Designing a nanobody against a bacterial ubiquitin-like domain

The chemical problem at this site was how to cover a surface made largely of beta strands, where aromatic and aliphatic side chains lay among charged ones. Burying nonpolar groups releases ordered water, but burying polar groups is costly unless they find new partners. The target was a ubiquitin-like domain-containing protein from Eubacteriales, and the binder was a nanobody (VHH). All structures and binding outcomes described here were computed, not measured.

Target sequence: MILVDVYIPAVDQTYDFRLEESCCPDVITGEICEMAEQKEQMIPGKKEQLLLFDASTGRMLLRDRTLTENGVADGHLLIMV

Starting nanobody: QVKLEESGGGSVQTGGSLRLTCAASGRIFSPVLRGWFRQAPGKEREFVSGIFVDNDAPGYADSVKGRFTISRDNAKNTVDLQMNSLKPEDTAIYYCAAIIVEKKGKPRHARLYWGQGTQVTVSS

Co-folded model of the target and the binder:
């Protein structure tokens, strides 16, 4: 489990998440969308593929790699678009 | 305040090219990511491309990868989007965006700034 902040431009909000670092971005974006929908009553996108940028590493996350393999760590800020 | 101004929009036929430019002016607090979103009529605004300011690393939505190229000119404080092989489905209002992240605080605060938008129309 790692703690990250996720900024979601579509709802202009930042949320704290406890994420399983062995998960891939596609699973994580689905979970974040479900939580954001519950809190904001608005969906960032029911789109098939949301993208994650890591502002702490300066990279877009590769979808076929885990969070750990993408270099995501505790205290990182992610941007989901 | 941060002000973003788009230019370079217009009409073009399928297969054509356009180059959009986003100039930033005013007080800017070290944006981390600059980029482009677009909104077609009746649809939600969607991400197109972004570039990290610190390392110029680009990112692209799948629908534009290989056709669009994002670049940055630090001296002019501009971000460009070169759009090649344009298709009718690329027709939209294109918005320049900047994301600024405060380096202090927990959780970190982010701010999103938008331009006014520029129309791109791609005809058959």
């Amino acid at each position: 489990m790692i703690l990250v902040d996720v900024y979601i431009p579509a709802v202009d909000q930042t949320y704290d998440f406890r994420l399983e670092e062995s998960c891939c971005p596609d699973v994580i974006t689905g979970e974040i969308c479900e939580m954001a929908e519950q809190k904001e009553q608005m969906i960032p996108g029911k789109k098939e593929q949301l993208l994650l940028f890591d502002a702490s590493t300066g990279r877009m996350l590769l979808r076929d790699r885990t969070l750990t393999e993408n270099g995501v760590a505790d205290g990182h800020l992610l941007i989901m678009v | 305040q941060v002000k973003l101004e788009e230019s370079g929009g217009g009409s073009v036929q399928t297969g054509g090219s356009l180059r959009l430019t986003c100039a930033a002016s005013g007080r800017i607090f070290s944006p981390v990511l600059r980029g482009w979103f677009r909104q077609a009529p009746g649809k939600e605004r969607e991400f197109v491309s972004g570039i990290f300011v610190d390392n110029d690393a680009p990112g692209y939505a799948d629908s534009v990868k290989g056709r669009f190229t994002i670049s940055r000119d630090n001296a002019k404080n501009t971000v460009d989007l070169q759009m090649n092989s344009l298709k009718p489905e690329d027709t939209a209002i294109y918005y320049c965006a900047a994301i600024i992240v405060e380096k202090k605080g927990k959780p970190r605060h982010a701010r999103l700034y938008w331009g006014q938008g520029t129309q791109v129309t791609v005809s058959s």

Numbering ran sequentially along each chain, without an antibody numbering scheme. Every substitution was made in the nanobody, and each mutant was built on and compared with the current lead, initially the starting design. In that design, CDR1, CDR2 and part of the framework covered the region around target Phe53, while CDR3 lay across target Tyr7, Leu77 and Ile79.

The first mutant, p.Phe52Ile, replaced a CDR2 ring that rested against target Phe53, Asp54, Ala55, Gly58 and Arg59. Predicted affinity decreased. Isoleucine kept the other contacts but lost target Asp54 and Ala55, suggesting that a smaller, branched side chain could not cover this turn as a flat ring did.

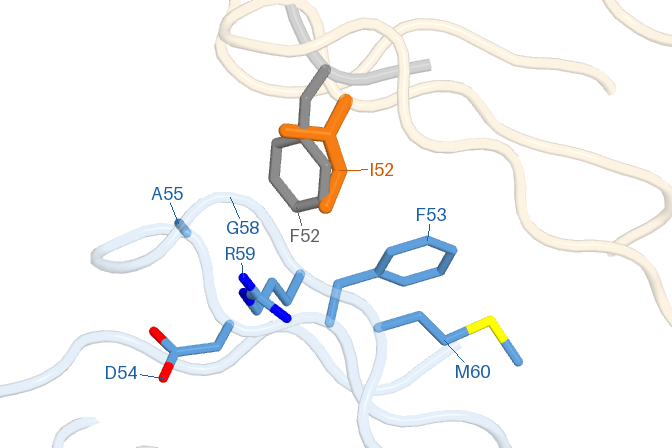
The p.Phe52Ile site, with the old side chain in gray, the new one in orange, and target residues including Phe53, Asp54 and Ala55 in blue. Dashes in these pictures mark polar contacts in a single prediction; the text goes by what most predictions agree on, which may be fewer bonds.

In p.Phe52Tyr+p.Arg108His, the same ring changed along with a CDR3 arginine that touched target Leu77 and hydrogen-bonded through its backbone to target Asp5. The calculation strongly disfavored the pair. Tyr52 bonded to the backbone of target Ala55 but lost target Phe53, Asp54 and Arg59, while His108 retained the arginine's partners. The lost packing may have mattered, although neither substitution was tested alone.

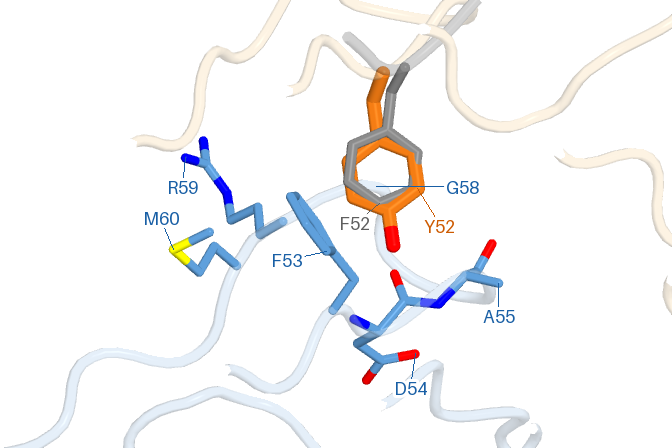
Substitution p.Phe52Tyr beside target Phe53, Ala55 and Gly58.

Mutant p.Leu112Phe enlarged a CDR3 residue that leaned on target Pro9. It scored about level with the current lead and was not kept. Phenylalanine still met the proline and added packing and a backbone hydrogen bond with target Tyr7, so extra contacts did not automatically raise predicted affinity.

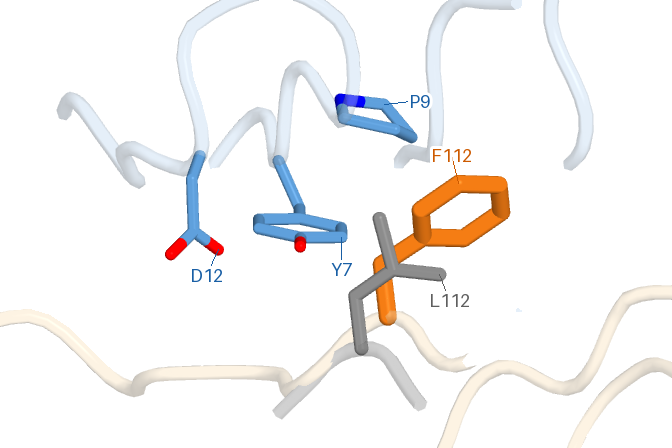
Substitution p.Leu112Phe with target Tyr7, Pro9 and Asp12.

Next, p.Phe52Tyr+p.Ala110Leu altered the ring over the target's turn and a small CDR3 residue against target Tyr7. Together they were predicted to diminish binding. Tyr52 bonded to the backbone of target Asp54 but lost target Ala55. Leu110 additionally reached target Leu77 and Ile79, while nanobody Val101 lost its hold on that leucine. The added bulk may have displaced a neighbor, but the two effects could not be separated.

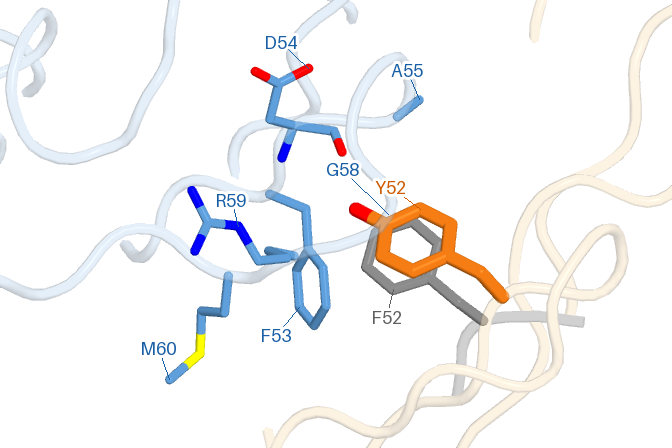
Substitution p.Phe52Tyr near target Phe53, Asp54 and Arg59.

With p.Leu33Arg, a charged side chain replaced the CDR1 leucine lying on target Phe53. Predicted affinity fell sharply. The complex could not be modelled reliably, so the arginine's contacts were unknown. A plausible cause was the cost of stripping water from a charge in a nonpolar patch.

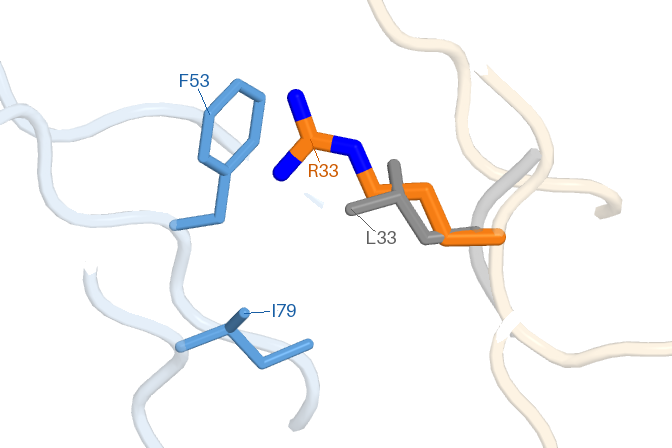
Substitution p.Leu33Arg, overlaid on the earlier design's pose, with target Phe53 and Ile79.

Mutant p.Ala110Lys changed only the alanine facing target Tyr7. It scored below the current lead. Lysine kept that contact, reached target Leu77 and hydrogen-bonded to target Thr14, yet nanobody Phe52 lost target Ala55. As with leucine here, a contact elsewhere disappeared, hinting that larger residues disturbed the overall fit.

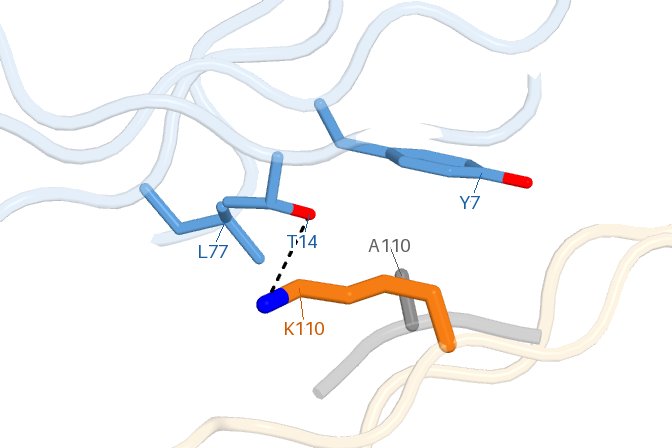
Substitution p.Ala110Lys among target Tyr7, Thr14 and Leu77.

Both substitutions in p.Phe52Leu+p.Gly59Arg fell in CDR2, at the ring covering the target's turn and at a glycine that grazed target Phe53 and Met60. The mutant was heavily disfavored by the calculation, and no dependable binding arrangement emerged. Losing the ring, forcing a large charged group into the glycine's space, or both could have been responsible.

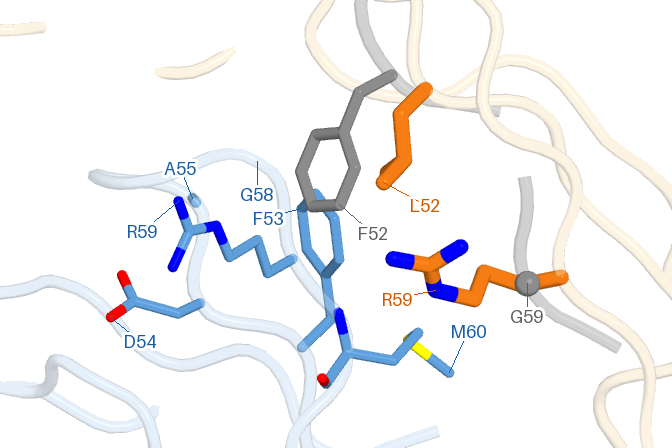
Substitutions p.Phe52Leu+p.Gly59Arg with target Phe53, Gly58, Arg59 and Met60.

In p.Arg108Tyr, an aromatic residue replaced the arginine that met target Asp5 and Leu77. Predicted affinity was essentially unchanged, and the current lead stayed. Tyrosine lay against both residues and bonded to the backbone of target Gly75, but the backbone bond to the aspartate was gone. Gains and losses may have cancelled, and the positive charge appeared dispensable.

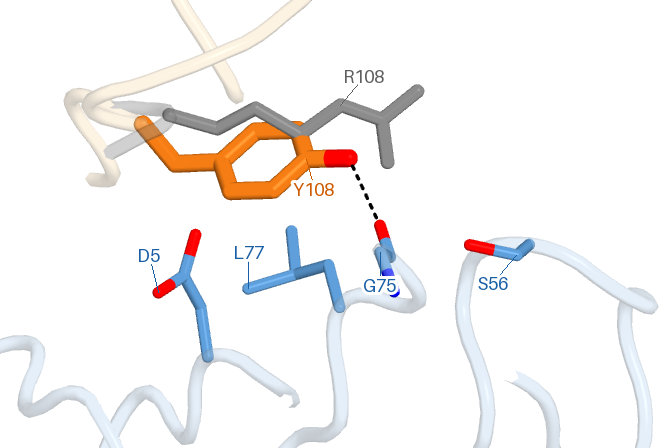
Substitution p.Arg108Tyr near target Asp5, Gly75 and Leu77.

Mutant p.Leu33Lys returned to the leucine on target Phe53. It was predicted to diminish binding greatly, and its placement on the target was too uncertain to interpret. Lysine and arginine had now behaved alike, supporting the inference that this nonpolar spot tolerated a long, positively charged side chain poorly.

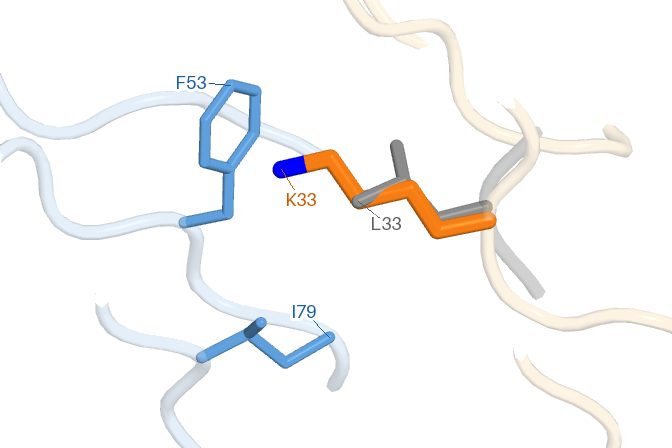
Substitution p.Leu33Lys, superimposed on the earlier design's pose, with target Phe53 and Ile79.

The combination p.Phe52Val+p.Ala57Val changed the CDR2 ring and a nearby alanine that brushed target Gly58. The calculation disfavored it. Val52 retained only target Phe53 and Gly58, and Val57 merely skimmed target Met60. Nanobody Val32 gained contact with target Phe53 as nanobody Phe47 lost it, and nanobody Arg108 left target Leu77. Poorer coverage of the turn was a likely contributor, though not an isolated one.

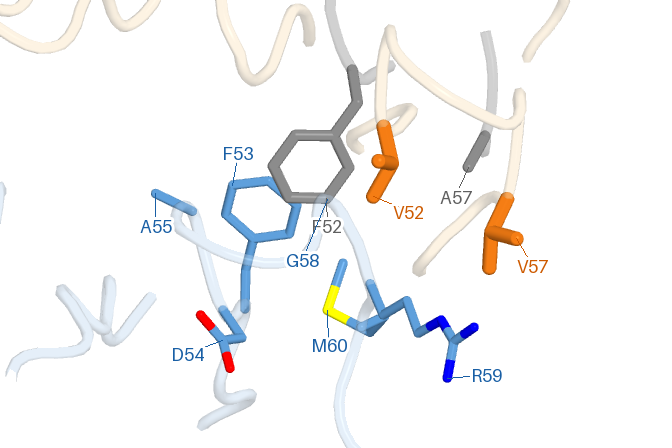
Substitutions p.Phe52Val+p.Ala57Val beside target Phe53, Gly58 and Met60.

Within CDR3, p.Ile99Val+p.Pro107Val replaced an isoleucine on target Tyr7 and Ile79 and a proline at the fringe of target Asp5 and Asp16. The mutant scored about even and was set aside. Val99 kept both partners, whereas Val107 had no lasting contact. Nanobody Arg108 gained a salt bridge to target Asp5, and nanobody Leu112 a backbone bond to target Tyr7. The contacts did not explain why these gains brought no predicted benefit.

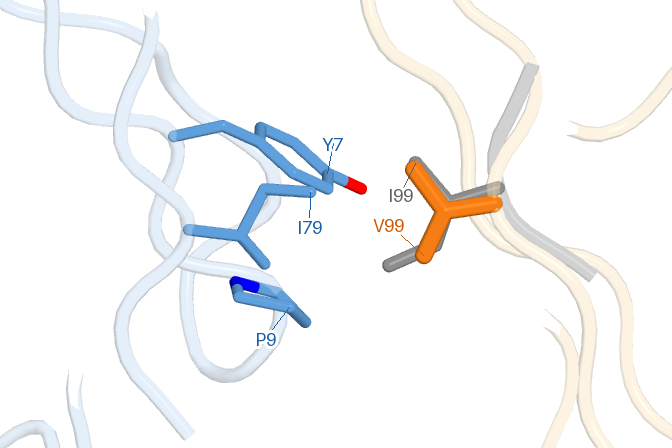
Substitution p.Ile99Val with target Tyr7, Pro9 and Ile79.

Mutant p.Ala57Ser+p.Leu112Thr placed hydroxyl groups at the alanine near target Gly58 and the leucine on target Pro9. It was predicted to boost binding and became the current lead. Ser57 only brushed target Gly58 and Arg59. Thr112 hydrogen-bonded to target Tyr7 through both backbone and side chain, and framework Trp114 of the nanobody took over the contact with target Pro9. Since the backbone bond had appeared earlier without benefit, the side-chain bond and tryptophan packing were plausible explanations, although serine might have contributed.

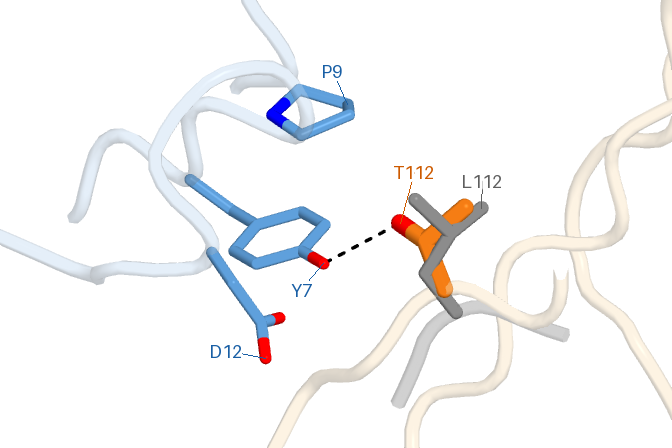
Substitution p.Leu112Thr alongside target Tyr7, Pro9 and Asp12.

On this background, p.Phe52Tyr+p.Val101Pro changed the CDR2 ring and a CDR3 valine resting on target Leu77. Predicted affinity decreased. Pro101 kept that contact, but Tyr52 lost target Asp54 and Arg59. Nanobody Arg108 also lost a bond to the backbone of target Gly75, present in the current lead. Nanobody Pro107 now met target Asp5 and Thr14, and nanobody Glu44 met target Pro44. Either the added hydroxyl or a stiffer loop might have shifted the fit.

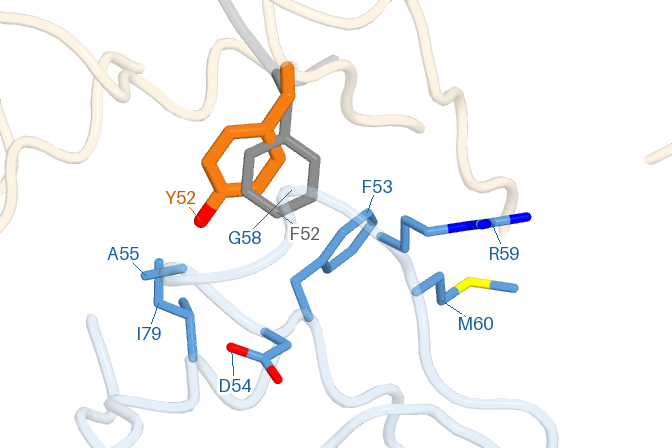
Substitution p.Phe52Tyr with target Phe53, Asp54, Ala55 and Arg59.

Mutant p.Leu33Arg+p.Val101Tyr replaced the CDR1 leucine, now touching target Phe53 and Ile79, and the valine on target Leu77. It scored far below the current lead and yielded no trustworthy complex. Arginine alone had produced a similar outcome earlier, so little could be inferred about the tyrosine.

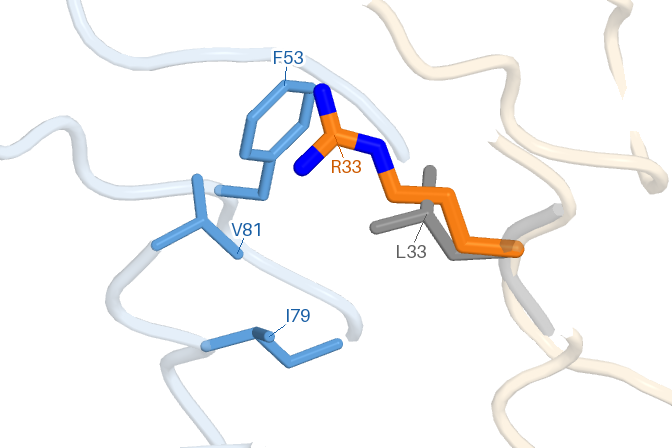
Substitution p.Leu33Arg, laid onto the earlier design's pose, near target Phe53, Ile79 and Val81.

Tested alone, p.Ile99Val trimmed the side chain that contacted target Tyr7 and Ile79. The calculation was indifferent, and isoleucine was retained. Valine kept the tyrosine contact but lost target Ile79, suggesting that this position could spare one carbon.

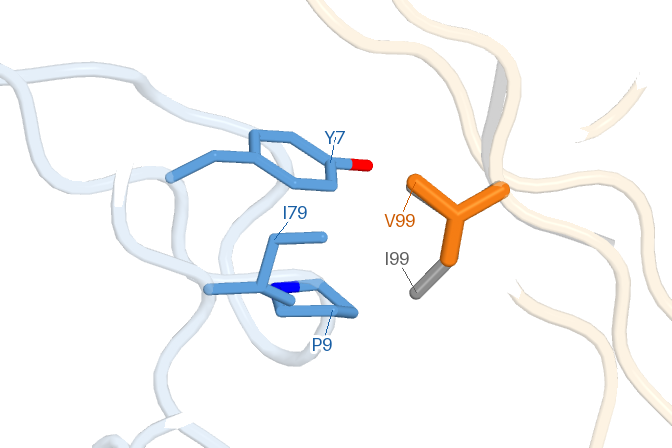
Substitution p.Ile99Val beside target Tyr7 and Ile79.

In p.Arg108Trp, an indole replaced the arginine, which in the current lead touched target Leu77 and bonded to the backbone of target Gly75. Predicted affinity increased, and this mutant became the current lead. Tryptophan preserved both interactions, lay against target Asp5 and His76, and restored the backbone bond to that aspartate. Nanobody Lys106 also gained packing on target Leu3 and salt bridges to target Asp5 and Asp16. The indole, broader than the tyrosine ring tried earlier, probably covered more surface and helped position the loop.

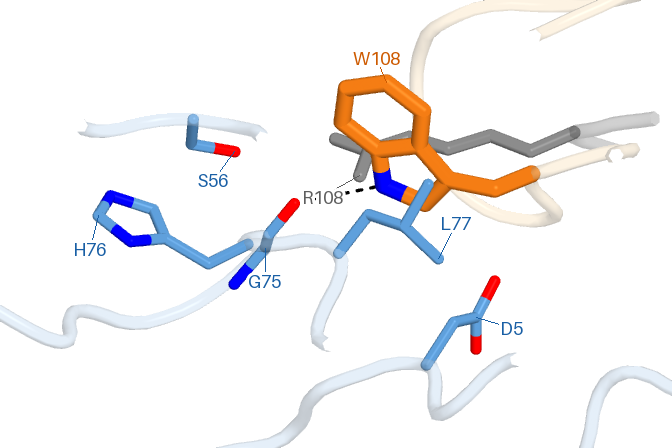
Substitution p.Arg108Trp among target Asp5, Gly75, His76 and Leu77.

Mutant p.Phe52Leu changed only the ring spanning the target's turn from Phe53 to Arg59. It was disfavored by the calculation. Like isoleucine, leucine lost target Asp54 and Ala55, again suggesting that shape and reach mattered beyond hydrophobicity.

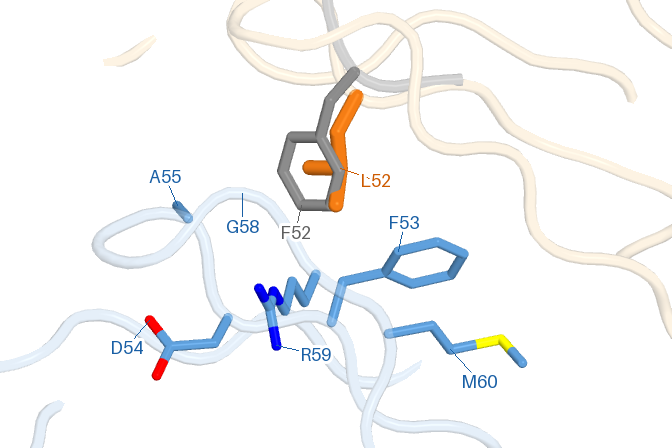
Substitution p.Phe52Leu against target Phe53, Asp54, Ala55 and Gly58.

The best design overall therefore carried p.Ala57Ser+p.Arg108Trp+p.Leu112Thr. It scored far above the starting nanobody, and its interface was predicted with confidence.

Final nanobody: QVKLEESGGGSVQTGGSLRLTCAASGRIFSPVLRGWFRQAPGKEREFVSGIFVDNDSPGYADSVKGRFTISRDNAKNTVDLQMNSLKPEDTAIYYCAAIIVEKKGKPWHARTYWGQGTQVTVSS

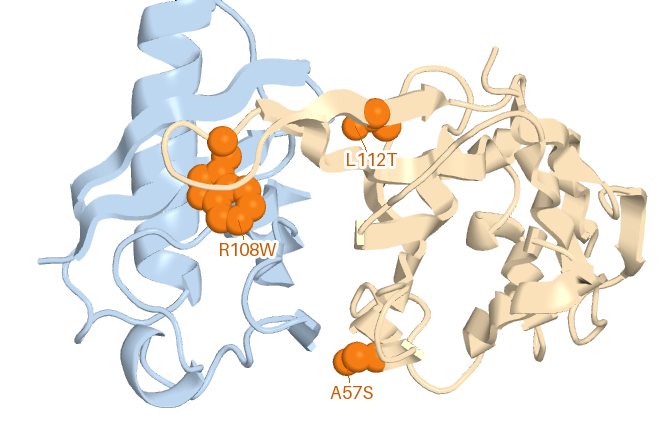
The whole final complex, with the target in pale blue, the nanobody in pale orange and side chains differing from the start as orange spheres.

Taken together, the predictions favored a nonpolar cover for target Phe53, with leucine at nanobody position 33 and phenylalanine at 52. Nanobody Phe37 and Phe47 extended that cover to target Val81, while nanobody Asn55 bonded to the backbone of target Gly58 and nanobody Asp62 paired with target Arg63, although these positions were never varied.

In CDR3, the calculations preferred tryptophan at 108 over target Leu77, accompanied by nanobody Lys106 against the target's Asp5 and Asp16. Target Tyr7 was best served by isoleucine or valine at nanobody position 99, a small alanine at 110, and a hydrogen-bonding threonine at 112, the last tested only together with serine at 57. The predictions argued against positive charge at nanobody position 33, bulk at 110, and aliphatic replacements at 52, where tyrosine also appeared only in disfavored combinations.